# Refining a minibinder against a plasmid stabilization protein

The starting design is an 85-residue helical minibinder that lays its third and fourth helices against a plasmid stabilization protein from Desulfobacterales. Every structure and outcome here is computed rather than measured, so all statements about binding are predictions.

Target sequence: MPPVKLVHTCKAEDDPDSIFAYIAEDSSANAFNYIDRMQSAIENLIISPCMGVSCKAKGTDRDCGVLIFEKYLIFYQLDEDDNEITILRILHGSKKYQDLLK

Starting design: SMLEKYLEILERYLEKLEKAKSLEEAREIAKENIEAVKKSGGDPEVIAFLVAALEKLEKAKDEKTVKRVFREIRYYIRFLKRKLQ

This is the structural model for those sequences.
Amino acid sequence: MPPVKLVHTCKAEDDPDSIFAYIAEDSSANAFNYIDRMQSAIENLIISPCMGVSCKAKGTDRDCGVLIFEKYLIFYQLDEDDNEITILRILHGSKKYQDLLK
Amino acid sequence: SMLEKYLEILERYLEKLEKAKSLEEAREIAKENIEAVKKSGGDPEVIAFLVAALEKLEKAKDEKTVKRVFREIRYYIRFLKRKLQ
Repeated sequence: MPPVKLVHTCKAEDDPDSIFAYIAEDSSANAFNYIDRMQSAIENLIISPCMGVSCKAKGTDRDCGVLIFEKYLIFYQLDEDDNEITILRILHGSKKYQDLLK
Repeated sequence: SMLEKYLEILERYLEKLEKAKSLEEAREIAKENIEAVKKSGGDPEVIAFLVAALEKLEKAKDEKTVKRVFREIRYYIRFLKRKLQ
């Protein structure tokens, strides 16, 4: 089976920036550890691409998956033809993310 | 300031890492950066984080780990730049 390619959109690359900054105001060490654990959880999608829940179960029409990491939702799309996972967004679960996914 | 000097050093090394074509090249860049950071004589907390991040890069065994550490360093630089404003 060909290896799964993991990529991030520009918005997904930038989404953790505010998360890091928020935690780092209190502790840079904690911010580093948190983002590292989050990215490690994202990388597990390479092994188990269907481990998330459907985006429709989270109230959006979009055909995507959602990986839950603590209070954050990691939205992703699996392209089986290209064997590629695209990280779309990483957003706090309290946000009205349905509009941000359009 | 000393912090501004470190940000310039980090940005330069991140540019080198973006141009790195192999895991071995990334590790060599990390080795050089670790010594440069230790010699800077700057804020101990900033030095500790940079050294820790660069050690992760040096120990990286695959491209996705390199990209992960690269992102972490970039988020840290952006955080530090905001503190300067």

The binder meets a mostly helical face of the target. From helix 3, Phe49 rests on target Ser28 and Ala29, while Ala53 and Lys56 touch target Phe32. From helix 4, Tyr75, Tyr76 and Phe79 gather around target Phe20. Binder Lys56, Arg68, Arg71, Arg78 and Lys83 form salt bridges with acidic target residues.

Each variant is built on the best design so far, called the working design, and compared with it.

## R78K + F79P

R78K + F79P comes out far behind in the prediction. On helix 4, Arg78 pairs with target Asp14, and Phe79 covers target Phe20, Ala21, Ala24 and Glu25. The variant has no reliable placement on the target. Proline removes the aromatic ring and tends to disrupt helices, making it the likelier cause, though the pair cannot establish that.

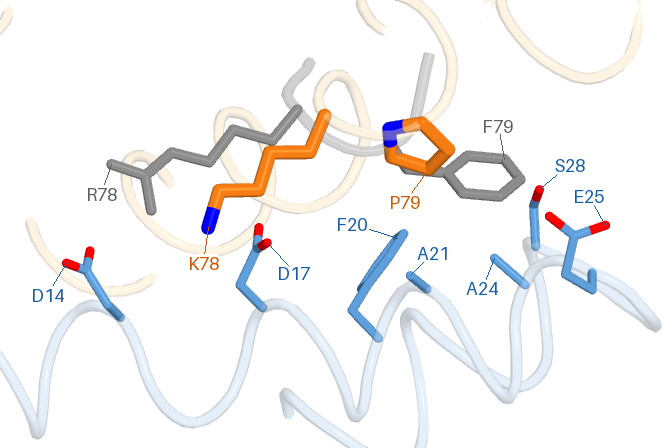
F79P and R78K laid onto the earlier pose near target Asp14, Asp17, Phe20 and Ala24, with old side chains gray, new ones orange and target residues blue. The close-ups each come from a single predicted structure, whose polar contacts are dashed; a bond that most other predictions lack is treated as absent in the text.

## E45L

With E45L, the prediction falls far behind. Glu45, on helix 3, has no consistent contact with the target, yet leucine there leaves the binder without a dependable pose. The contacts do not explain why.

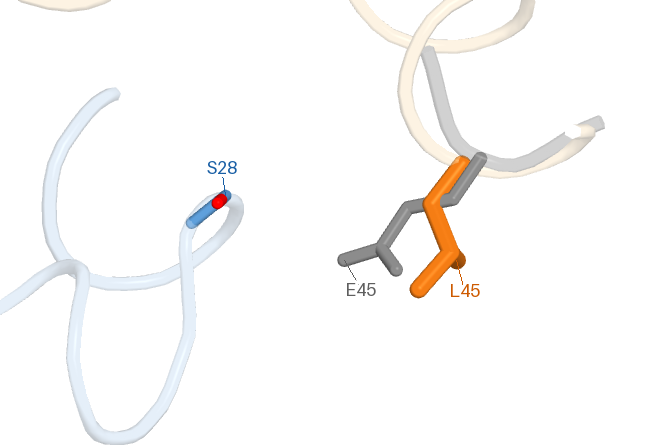
E45L laid onto the earlier pose, beside target Ser28.

## K56H

K56H comes out ahead and becomes the working design. Lys56, on helix 3, touches target Phe32 and forms a salt bridge with target Asp36. Histidine lies against both and hydrogen-bonds to Asp36. A compact polar ring plausibly suits this spot, where an aromatic side chain adjoins an acid. Elsewhere, binder Glu45 gains hydrogen bonds to target Ser28, and binder Arg71 leaves target His8.

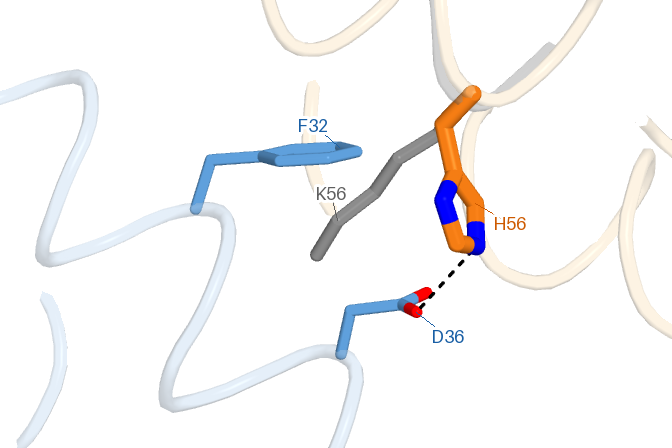
K56H beside target Phe32 and Asp36, with the old binder laid onto the new pose.

## E45N + E72Y

The prediction puts E45N + E72Y ahead, and both changes are kept. Glu72, on helix 4, holds a negative charge close to target Asp36. Tyrosine removes that likely repulsion, hydrogen-bonds to the aspartate and extends the packing from target Phe32 to Ile35. Binder Asn45 retains only the backbone hydrogen bond to target Ser28. The chemistry at 72 is the easier explanation, but neither change is tested alone.

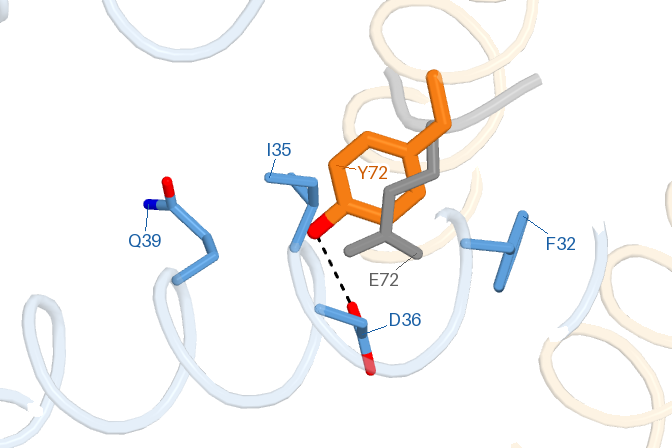
E72Y among target Phe32, Ile35, Asp36 and Gln39.

## A52L + K64R

A52L + K64R also finishes ahead and is carried forward. On helix 3, Ala52 touches only target Phe32, whereas leucine reaches Ala29 as well. On helix 4, Arg64 keeps the lysine's salt bridge to target Glu43 and adds packing against target Leu6 and Ile46. Both larger side chains cover more nonpolar surface, so either may contribute.

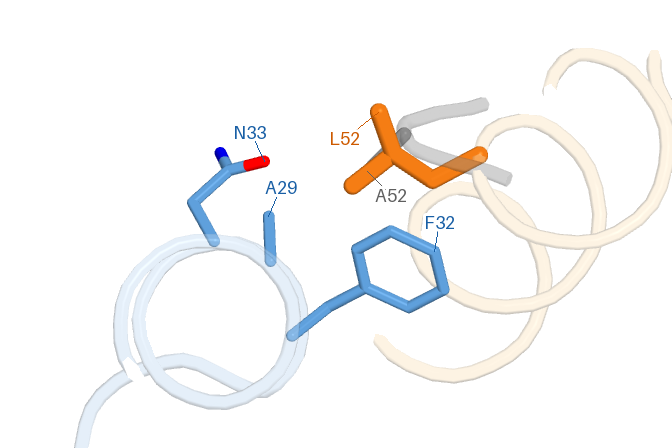
A52L next to target Ala29, Phe32 and Asn33.

## R78K

R78K alone comes out about level, so the working design stands. Binder Arg78 now pairs with target Asp14 and Asp17, while lysine pairs only with Asp14. Keeping a positive charge appears to be enough here.

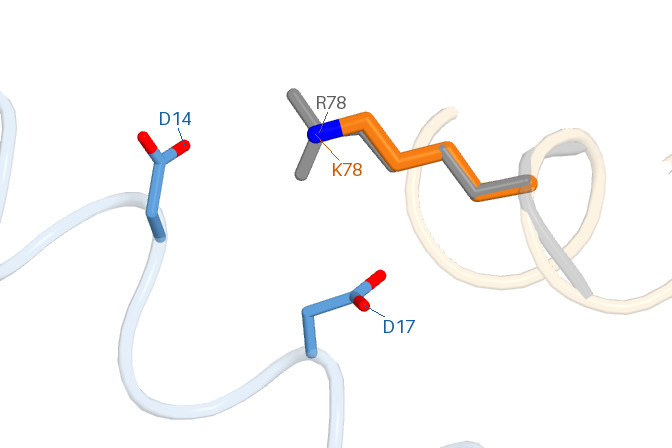
R78K beside target Asp14 and Asp17.

## F49I + H56E

F49I + H56E lands far behind. Binder Phe49 spans target Phe20, Ser28 and Phe32; isoleucine touches Ala29 but misses Phe20. Glu56 loses the histidine's contacts, perhaps because it brings a negative charge toward target Asp36. Binder Asn45 and Leu52 also disengage, suggesting that helix 3 sits less well, through either change or both.

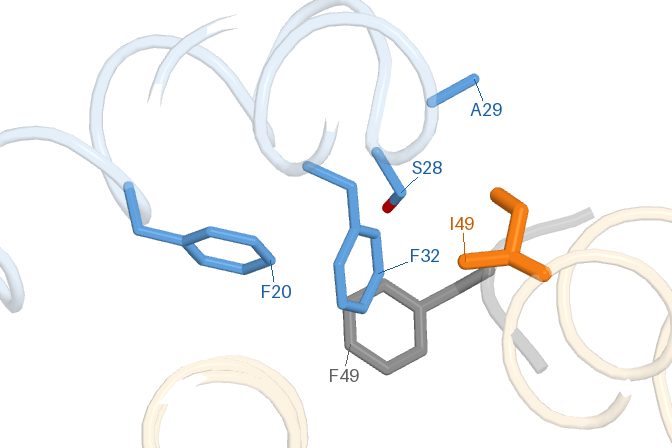
F49I among target Phe20, Ser28, Ala29 and Phe32.

## H56K + R71K

H56K + R71K runs roughly even with the working design and is not adopted. Binder Lys56 regains its salt bridge to target Asp36. On helix 4, Lys71 forms a salt bridge with target Glu13 but gives up the arginine's hydrogen bond to target Gln39. Histidine's earlier advantage may depend on its surroundings, or the two changes may offset each other.

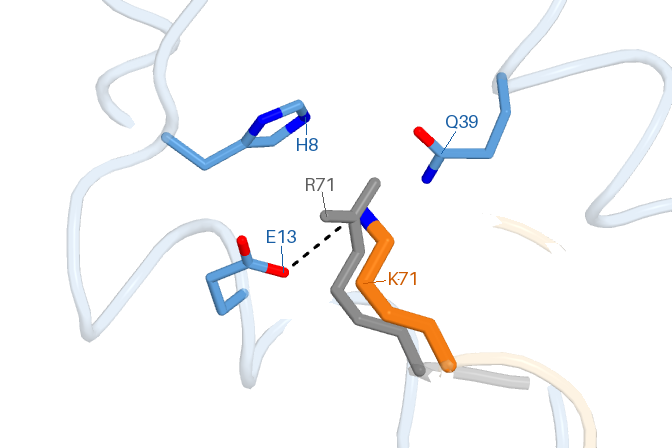
R71K near target His8, Glu13 and Gln39.

## L52Y + Y72F

For L52Y + Y72F, the predicted result is far behind. Binder Tyr52 touches target Ala29 and Phe32, just as leucine does. Binder Phe72 keeps most of the tyrosine's packing but loses target Gln39 and, lacking a hydroxyl, the hydrogen bond to target Asp36. That loss or the extra bulk at 52 could be responsible.

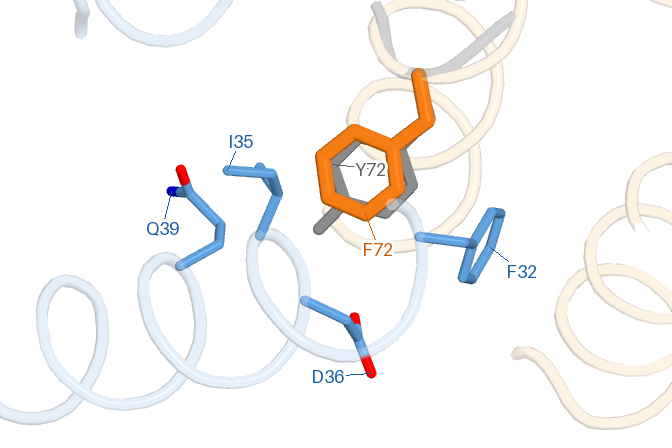
Y72F facing target Phe32, Ile35, Asp36 and Gln39.

## F49D + R71N

F49D + R71N trails far behind, and no trustworthy pose emerges. Aspartate puts a charge where binder Phe49 meets target Phe20 and Phe32. Asparagine is neutral and much shorter than binder Arg71, which reaches target Glu13 and Gln39. Either could unsettle the interface.

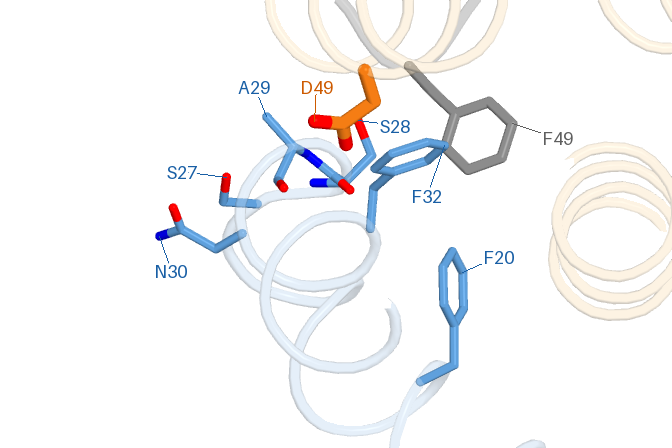
F49D laid onto the earlier pose, near target Phe20, Ser28, Ala29 and Phe32.

## Y75D + R82Y

The prediction places Y75D + R82Y far behind. On helix 4, Tyr75 hydrogen-bonds to the backbone of target Glu13 and lies across Pro16, Asp17 and Phe20, while binder Arg82 pairs with target Asp17. Neither replacement holds a contact, and the binder shifts. Trading a broad ring for an acid beside acidic target residues is probably costly.

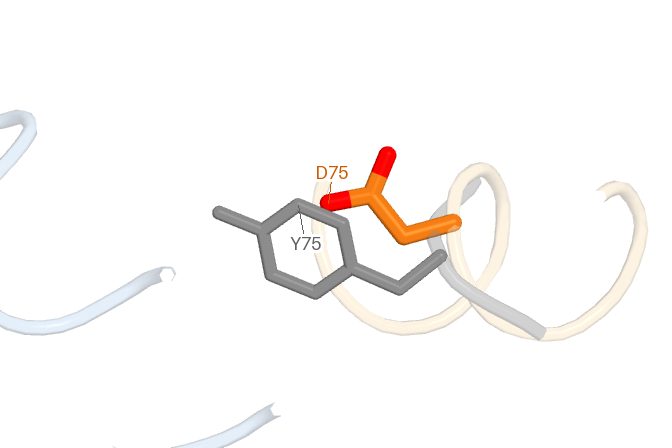
Y75D, with the old binder laid onto the new pose.

## N45H + H56W

N45H + H56W comes out far behind. Binder His45 only grazes target Ser28, losing the backbone hydrogen bond. Binder Trp56 lies against target Phe32 and Asp36 without the histidine's hydrogen bond. Lost polar contacts may be the cause; a larger ring does not rescue this pair.

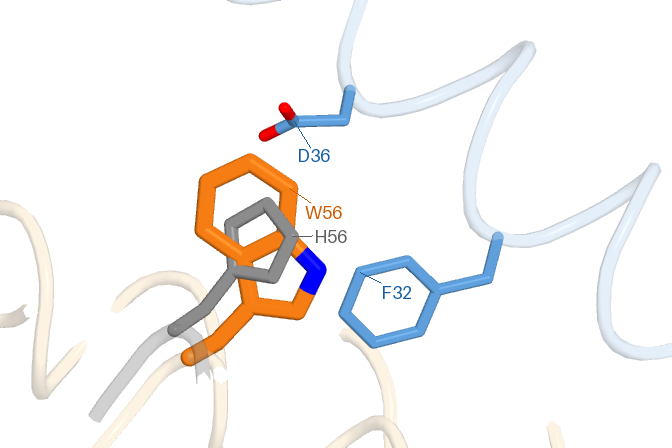
H56W beside target Phe32 and Asp36.

## R78K + F79M

With R78K + F79M, the design drops far behind. Binder Lys78 retains the salt bridges to target Asp14 and Asp17. Binder Met79 touches target Ala21 and Ala24 but loses Glu25, and binder Arg82 lets go of target Asp17. Since R78K alone is about level on this same design, methionine is the likely cause. A flat ring may cover the small alanines better than a flexible chain.

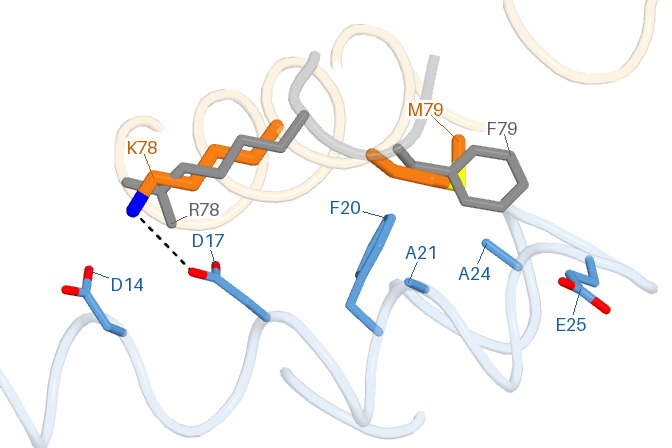
F79M and R78K near target Asp14, Asp17, Ala21, Ala24 and Glu25.

## N45T + Y72V

N45T + Y72V finishes behind. Binder Thr45 scarcely reaches target Ser28. Binder Val72 keeps target Phe32 and Ile35 and adds Phe20, but loses Asp36 and Gln39. Binder His56 also loses its hydrogen bond to Asp36. Nonpolar packing survives, so the missing hydrogen bonds may account for the decline.

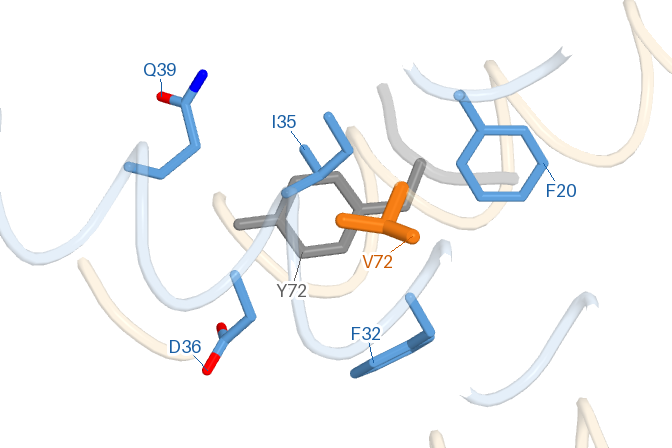
Y72V among target Phe20, Phe32, Ile35, Asp36 and Gln39.

## F49Q

F49Q falls far behind in the prediction. Binder Gln49 touches target Ala29 and Phe32 but not Phe20 or Ser28, and binder Asn45 and Leu52 lose their contacts. This single change isolates the value of Phe49, whose ring probably seats helix 3 by spanning the target's phenylalanines.

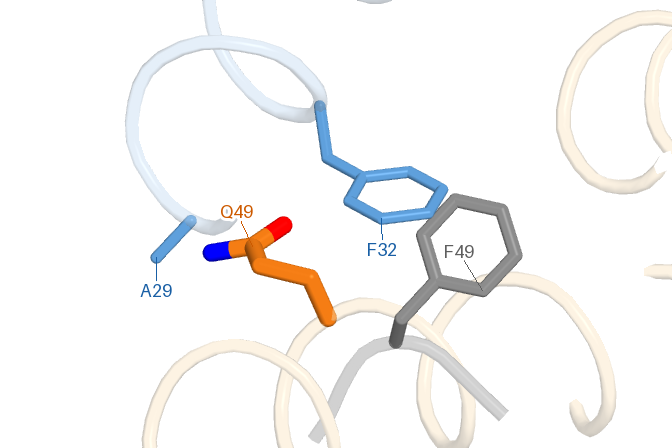
F49Q near target Ala29 and Phe32, with the old binder laid onto the new pose.

## R82Q

R82Q leaves the prediction about level and is not kept. Binder Gln82 gives up the salt bridge to target Asp17 and finds no lasting replacement. That bridge seems dispensable, perhaps because binder Arg78 also serves Asp17. This points to Y75D as the likelier problem in Y75D + R82Y, although Tyr82 is never tested alone.

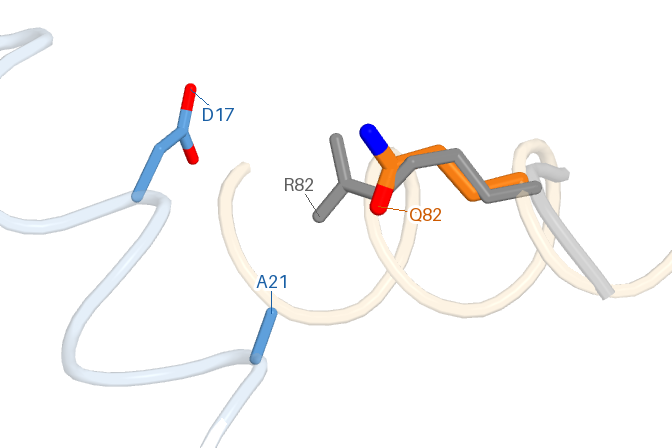
R82Q near target Asp17 and Ala21.

## N33D

N33D comes out neither clearly ahead nor behind, and the working design stays. Binder position 33 is on helix 2, and neither side chain makes regular contact with the target. Binder Arg64 loses target Leu6, as it does with R82Q, so that contact appears to matter little.

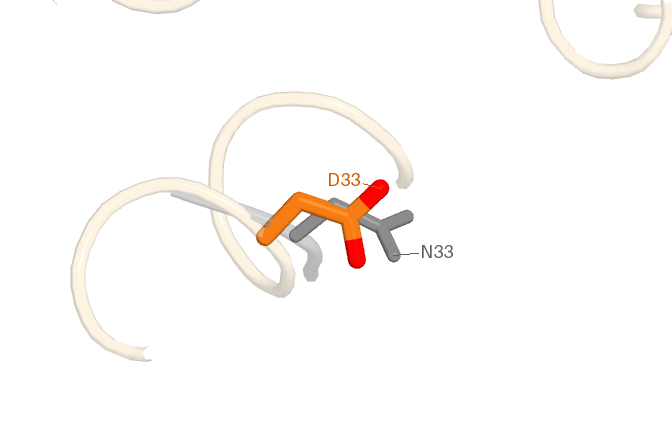
N33D on the binder, with no target residue close enough to draw.

## R78D

R78D ends up far behind. Binder Asp78 loses the salt bridges to target Asp14 and Asp17, and the pose shifts, with binder Arg71 now pairing with Asp17. Given that lysine is tolerated, the reversed charge is probably repelled by this acidic patch.

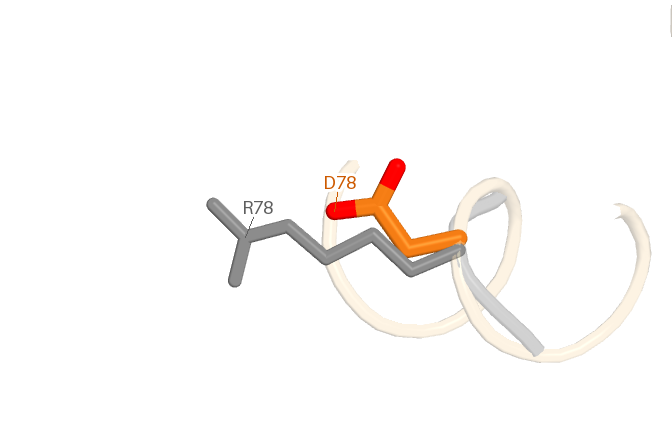
R78D, with the old binder laid onto the new pose.

## F49E + Y72F

The prediction leaves F49E + Y72F far behind, without a credible placement on the target. Binder Glu49 puts a charge where a ring meets target Phe20 and Phe32, and binder Phe72 lacks the hydroxyl to bond with target Asp36. The F49Q result suggests that losing Phe49 could suffice, leaving the cost of Y72F unresolved.

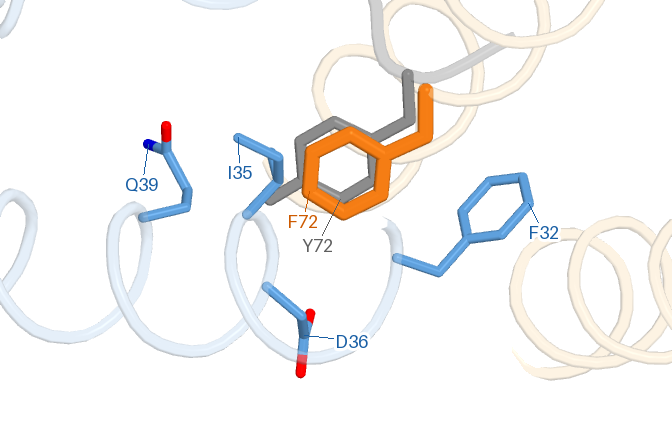
Y72F near target Phe32, Ile35, Asp36 and Gln39.

## The final design

The best design overall carries E45N + A52L + K56H + K64R + E72Y. It comes out far ahead of the starting design in the prediction, with a confidently modelled interface.

Final design: SMLEKYLEILERYLEKLEKAKSLEEAREIAKENIEAVKKSGGDPNVIAFLVLALEHLEKAKDERTVKRVFRYIRYYIRFLKRKLQ

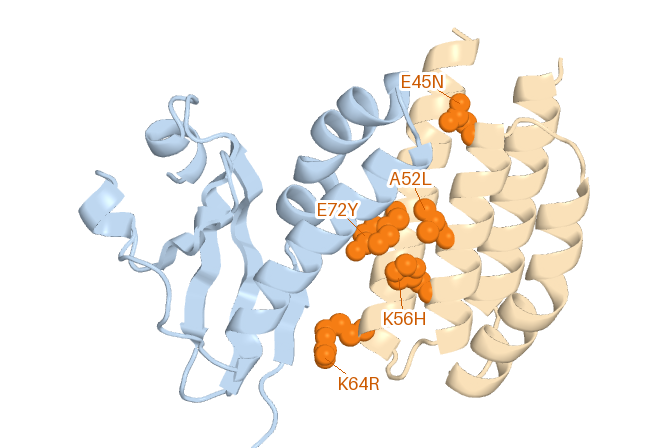
The final complex, with the target pale blue, the binder pale orange and side chains that differ from the start as orange spheres.

## What this target wants from a binder

The predictions favor an aromatic core over target Phe20, Phe32 and the nearby alanines. Binder Phe49 has the most direct support, followed by Phe79, while the evidence for Tyr75 comes from a paired change. Leu52 and Tyr76 complete this packing, though their separate contributions are unknown.

Beside target Asp36, the predictions favor side chains that both pack and hydrogen-bond: tyrosine at binder position 72 and histidine at 56, with lysine a possible alternative at 56. Binder Asn45 keeps a backbone hydrogen bond to target Ser28, and its position is more sensitive than its contacts suggest.

Around this core, the predictions favor positive charge facing the target's acids, most clearly arginine or lysine at binder position 78. Binder Arg64, Arg68 and Lys83 also form salt bridges, and Arg71 reaches target Glu13 and Gln39, whereas Arg82 can give way to glutamine.

They disfavor an acid at binder position 78, leucine at 45 and replacing the ring at 49 or 79. Acids at 56 and 75 also look unfavorable, although each appears only alongside another change.